Scientist: The target is UPF0346 protein YozE: MKSFYHYLLKYRHPKPKDSISEFANQAYEDHSFPKTSTDYHEISSYLELNADYLHTMATFDEAWDQYESEVHGR

The starting antibody Fv, numbered sequentially along each chain, is: VH: EVQLVQSGAEVKKPGSSVKVSCKASGGTFRDSAFSWVRQAPGQGLEWMGGIIPILGTPNYAQKFQGRVTITADESTSTAYMELSSLRSEDTAVYYCARKQPRRESFYIWGQGTLVTVSS VL: NFMLTQPHSVSESPGKTVTISCTRSSGSIITNGVYWYQQRPGSAPTTVIYRGDSRPSGVPDRFSGSIDSSSNSASLTISGLKTEDEADYYCQSRDNSSNVRVFGGGTKLTVL

All structures and binding outcomes here are computed predictions, with nothing measured experimentally.

The first candidate is H:P53V/H:P101A, writing H: for heavy chain, L: for light chain and no prefix for the target. What happens?

Colleague: H:P53 has no steady target contact, while H:P101 in CDR-H3 rests against E48 and L49. The candidate is a better predicted binder and becomes the working design. H:V53 also makes no lasting contact, but H:A101 additionally reaches S45, and neighbouring H:R102 gains hydrogen bonds to S44 and S45. Removing the proline ring may let CDR-H3 settle against this helix, though neither substitution is tested alone.

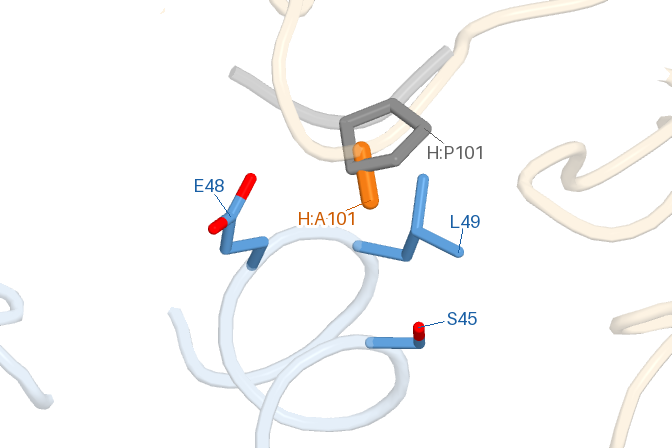
H:P101A beside S45, E48 and L49, with the old side chain gray, the new one orange and target residues blue. Dashes in these pictures mark polar contacts in a single prediction; some don't hold up in repeat predictions, and the text doesn't count them.

Scientist: What about H:I54Y/H:R102H?

Colleague: H:I54 lies against H41 and E42. H:R102 bonds to those serines and holds E48 through a salt bridge and its own backbone. This pair scores below the working design. Tyrosine keeps only E42, while histidine hydrogen-bonds to S45 and E48 without the salt bridge. A shorter, mostly neutral side chain probably suits that acid less well.

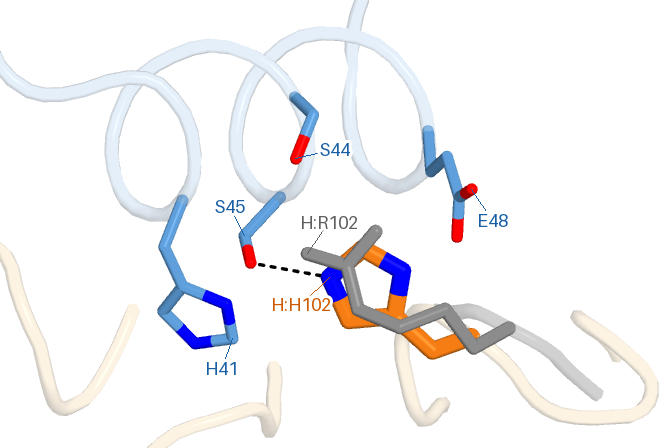
H:R102H with S44, S45 and E48.

Scientist: And H:R102L/H:S105R, which moves the arginine along the loop?

Colleague: H:R102 engages S44, S45 and E48, whereas H:S105 only grazes E48. Binding is predicted to be far weaker. H:R105 takes over the salt bridge, but leucine loses the hydrogen bonds, suggesting that a nearby charge cannot replace the whole network.

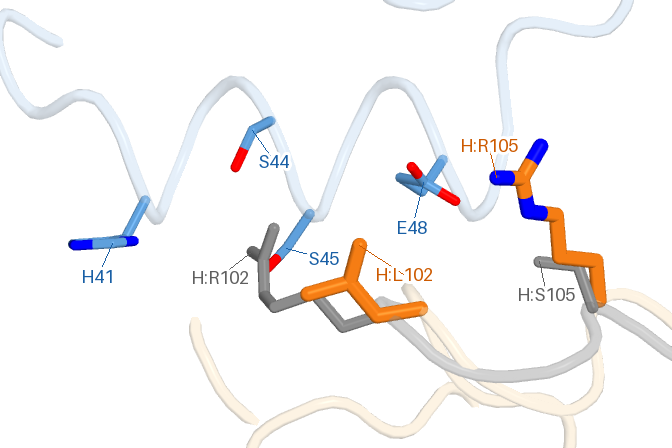
H:R102L/H:S105R near S44, S45 and E48.

Scientist: How does H:I52F/L:N32R fare?

Colleague: H:I52 sits against Y46, L49 and N50, and L:N32 against D52. It is a poorer predicted binder. Phenylalanine keeps the same partners, and arginine adds bonds to the backbone of A51 and L54. However, L:R94 switches its salt bridge from D30 to D52, and CDR-L3 loses packing at D30 and H31. That rearrangement may outweigh the gains.

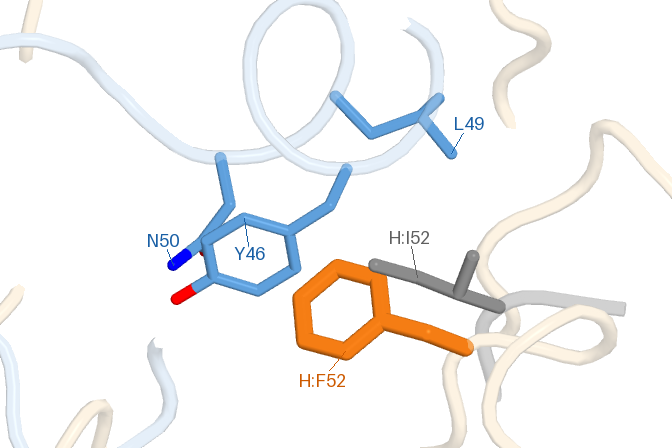
H:I52F among Y46, L49 and N50.

Scientist: What comes of H:L55I/L:N99S?

Colleague: H:L55 touches E42 and Y46, while L:N99 touches S32 and hydrogen-bonds to N50. This candidate is predicted to bind more tightly, so both substitutions carry forward. Isoleucine adds P34, serine hydrogen-bonds to S32, and L:T31 gains a backbone bond with Y53. Branching nearer the backbone may fit the hydrophobic P34 and Y46 surface, and a small hydroxyl may suit the polar loop.

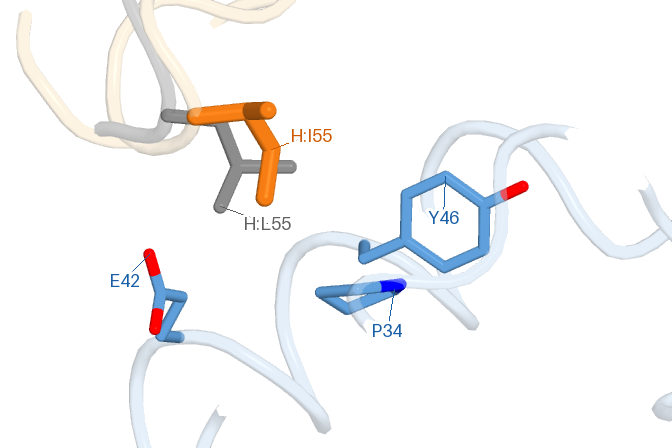
H:L55I beside P34, E42 and Y46.

Scientist: Then H:I55H/L:Y35N?

Colleague: H:I55 covers P34, E42 and Y46, and L:Y35 both leans on and hydrogen-bonds to D52. The result scores far below the working design. Asparagine retains a bond to D52, but histidine finds no stable partner, and H:I54 loses H41 and E42. A polar ring plausibly unseats the hydrophobic tip of CDR-H2.

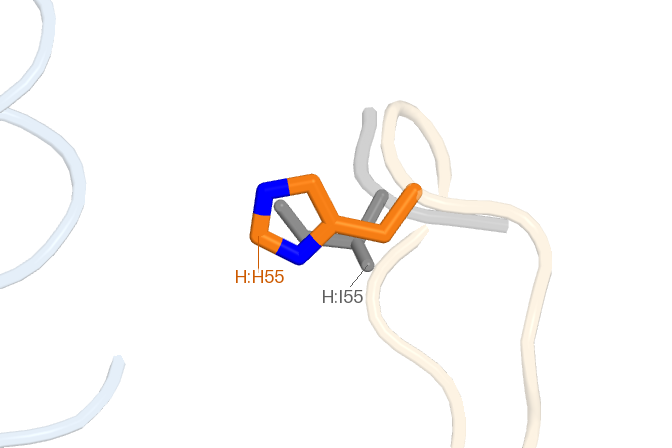
H:I55H with the old binder overlaid on the new pose and no target residue near enough to draw.

Scientist: What does H:S32W/L:N96V do?

Colleague: Both original contacts are faint, H:S32 with L49 and L:N96 with H31 and Y53. The pair is expected to hurt greatly. Tryptophan still only skims L49, and valine meets D30. These contacts do not explain so large a drop.

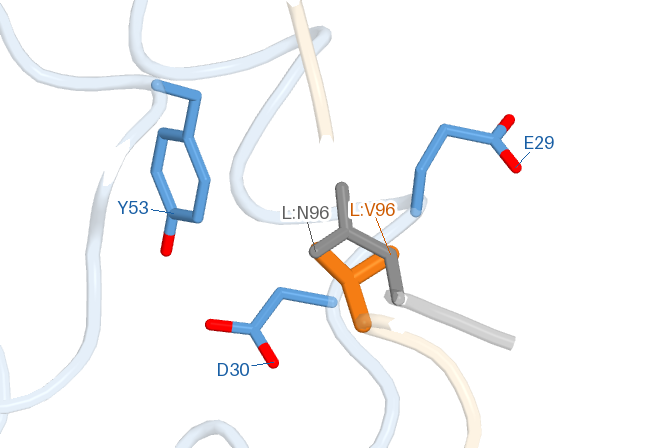
L:N96V with E29, D30 and Y53.

Scientist: H:A101P/L:S99N restores two starting residues. How does it compare?

Colleague: H:A101 contacts S45, E48 and L49, and L:S99 hydrogen-bonds to S32. The reversal is a much poorer predicted binder. Proline gives up S45, asparagine touches S32 without bonding, and the backbone bond between L:T31 and Y53 disappears. This supports a small residue at one or both positions, without separating their effects.

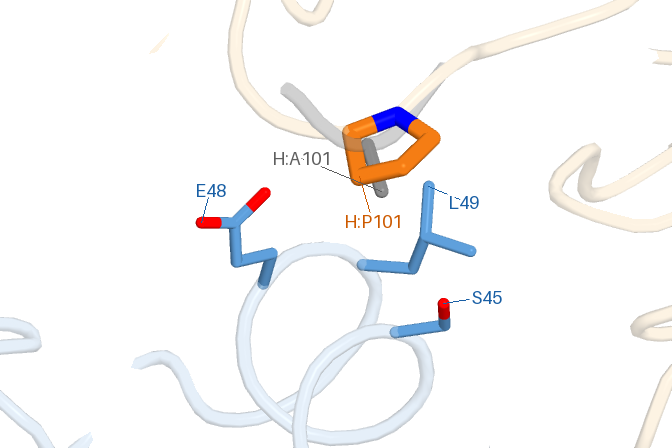
H:A101P beside S45, E48 and L49.

Scientist: And H:D31T/L:R94Y?

Colleague: H:D31 hydrogen-bonds to H41, and L:R94 bonds to and rests against N50. Predicted binding is much weaker. Tyrosine preserves the N50 contacts, but threonine loses H41, and light-chain contacts along D52 to L54 thin out. Either the missing H41 bond or the loss of positive charge near D30 and D52 could be responsible.

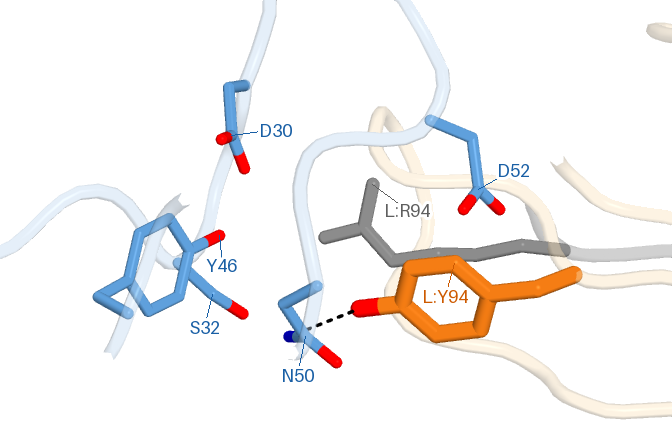
L:R94Y among D30, N50 and D52.

Scientist: Where does H:S105K/L:R101L land?

Colleague: H:S105 hydrogen-bonds to the backbone of E48, while L:R101 just brushes L49 and N50. The candidate scores above the working design and replaces it. Lysine hardly reaches E48, and leucine has no steady contact. Elsewhere, L:N32 gains a bond to the backbone of H55 and L:R94 to that of L49, while L:Y35 releases D52 and L:T31 loses its Y53 bond. The benefit may therefore be indirect, through resettling of the loops.

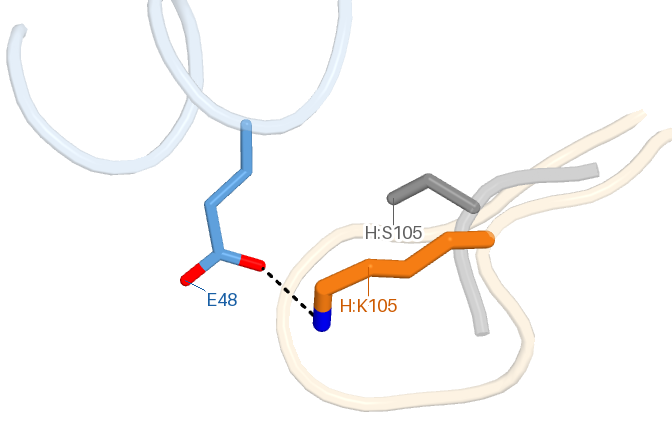
H:S105K near E48.

Scientist: What follows from H:K99E/H:K105N?

Colleague: H:K99 lies against L49 and bonds to its backbone, and H:K105 grazes E48. This is expected to hurt badly. Asparagine finds a hydrogen bond to S44, but glutamate puts a negative charge beside E48 and cannot donate lysine's hydrogen bond. Repulsion is a likely cause, compounded by removing two positive charges near an acidic surface.

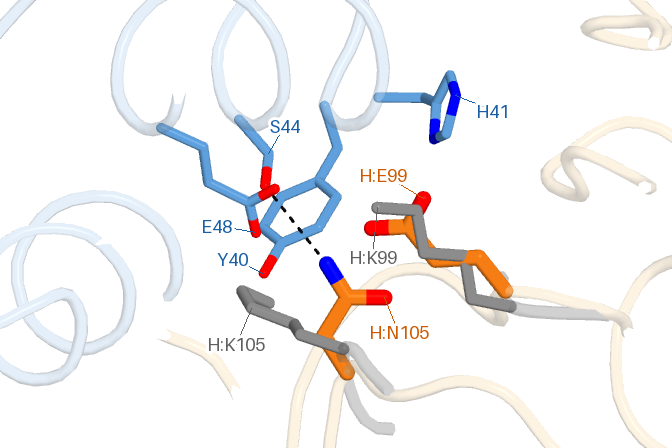
H:K99E/H:K105N near S44 and E48, with the old binder overlaid on the new pose.

Scientist: How about L:N32R/L:R94K?

Colleague: L:N32 bonds to the backbone of H55. L:R94 bonds to N50 and the L49 backbone, and forms a salt bridge with D52. Predicted binding is about level, so the working design stays. Arginine keeps the H55 bond, and lysine keeps N50 and D52, though not L49. Either long, positive side chain seems workable at L:94. The tolerance of L:N32R also casts suspicion on H:I52F earlier, although the backgrounds differ.

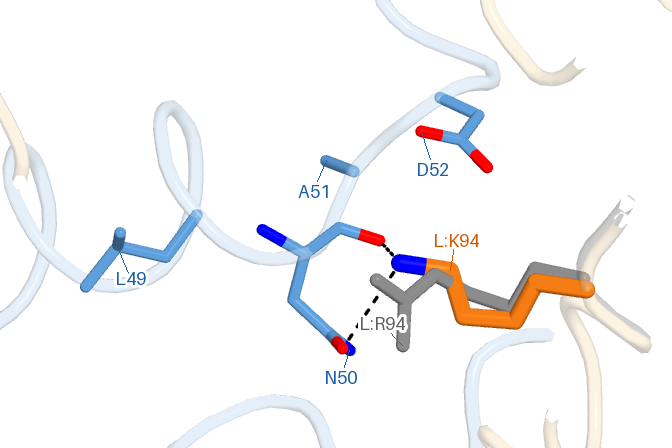
L:R94K with L49, N50 and D52.

Scientist: What is the effect of H:R102S/L:N32P?

Colleague: H:R102 holds S45 and E48, and L:N32 has its H55 backbone bond. The candidate is predicted to bind more weakly. Serine retains only the bond from its backbone to E48, and proline, which has no hydrogen-bond donor, merely brushes D52. Both losses could matter, and the first fits the other replacements of H:R102.

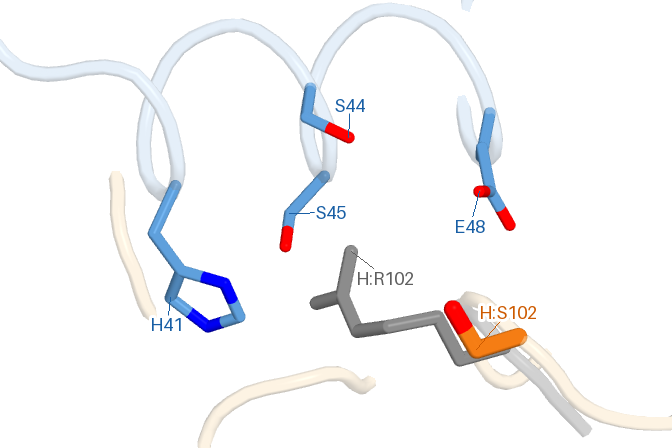
H:R102S beside S45 and E48.

Scientist: And L:N32D/L:G33F?

Colleague: L:N32 again starts bonded to H55, with L:G33 scarcely meeting D52. This one scores below the working design. Phenylalanine lies against D52 and H55 and makes a backbone bond with D52, but aspartate drops the H55 bond, and L:R94 loses its L49 bond and D52 salt bridge. Added bulk or negative charge may disturb that network.

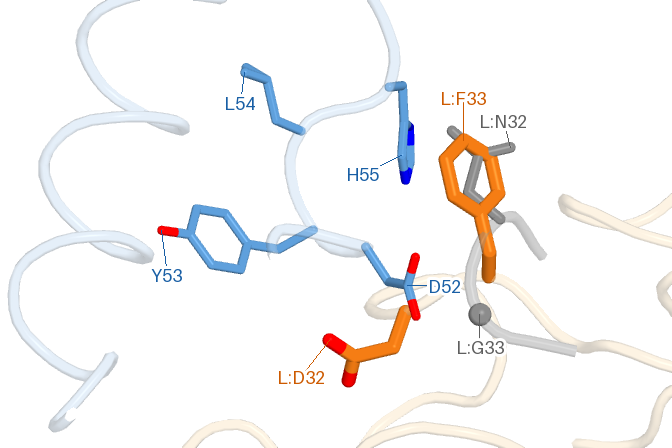
L:N32D/L:G33F alongside D52, Y53 and H55.

Scientist: What happens with L:G33K/L:R51E?

Colleague: Both residues lightly touch D52, and L:R51 also skims L54 and H55. The pair makes a poorer predicted binder. Lysine contacts D52 and bonds to the L54 backbone, but glutamate has no lasting partner, and L:N32 loses its H55 bond. As with phenylalanine, a side chain at L:33 may displace its neighbour, and an acid near D52 may also be unwelcome.

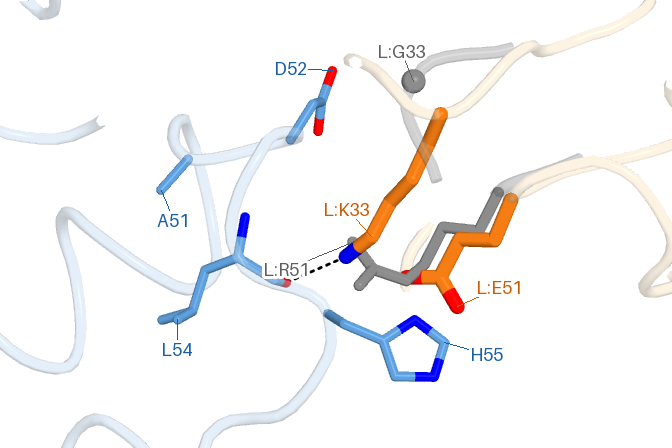
L:G33K/L:R51E near D52, L54 and H55.

Scientist: How does L:N96R/L:S97G compare?

Colleague: L:N96 rests on Y53, and L:S97 uses its backbone to hydrogen-bond with H31. The substitutions are expected to hurt. Arginine keeps Y53, reaches D30 and bonds to Q26, yet glycine loses the H31 bonds. Its flexibility may loosen CDR-L3, since a side chain can influence even contacts made by the backbone.

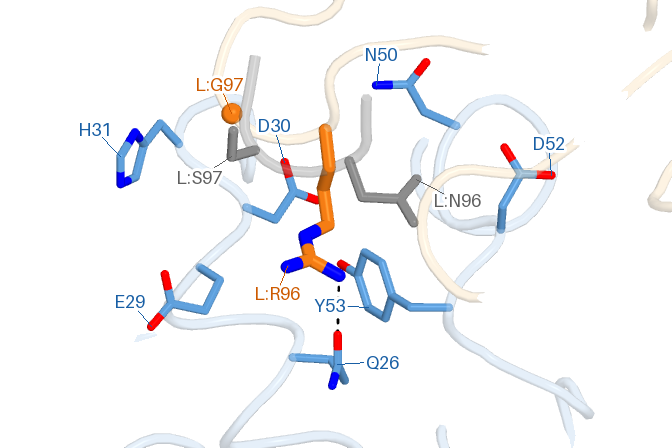
L:N96R/L:S97G with Q26, D30, H31 and Y53.

Scientist: Which design is best overall?

Colleague: The one carrying H:P53V/H:L55I/H:P101A/H:S105K/L:N99S/L:R101L. It is a far better predicted binder than the start, with a confidently modelled interface: VH: EVQLVQSGAEVKKPGSSVKVSCKASGGTFRDSAFSWVRQAPGQGLEWMGGIIVIIGTPNYAQKFQGRVTITADESTSTAYMELSSLRSEDTAVYYCARKQARREKFYIWGQGTLVTVSS VL: NFMLTQPHSVSESPGKTVTISCTRSSGSIITNGVYWYQQRPGSAPTTVIYRGDSRPSGVPDRFSGSIDSSSNSASLTISGLKTEDEADYYCQSRDNSSSVLVFGGGTKLTVL

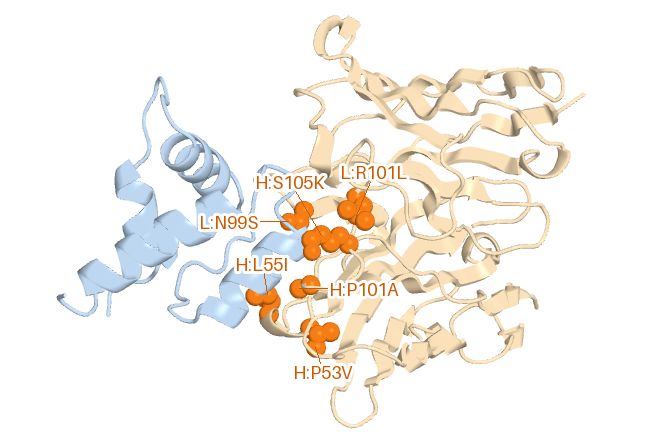
The final complex, with the target pale blue, the binder pale orange and side chains that differ from the start as orange spheres.

Scientist: So what does this target want from a binder?

Colleague: Along the helical stretch from H41 to N50, the predictions favor compact hydrophobic side chains: isoleucines at H:52, H:54 and H:55, the last also reaching P34, and alanines at H:33 and H:101 against L49. Around them they favor long, positive hydrogen-bond donors, with H:K99 at the L49 backbone, H:R102 at S45 and E48, and arginine or lysine at L:94 for N50 and D52. Polar contacts complete the interface, from H:D31 to H41, L:N32 to H55, L:S97 to H31, and L:S99 to S32 and N50, while L:N96 rests on Y53.

Because substitutions come in pairs, individual preferences remain inferences. Still, the predictions argue against new acids near E48 or D52, aromatic rings in place of the CDR-H2 isoleucines, shorter residues at H:102, proline at H:101, bulk at L:33 and glycine at L:97. They favor preserving the hydrogen-bond network over adding contacts at its expense.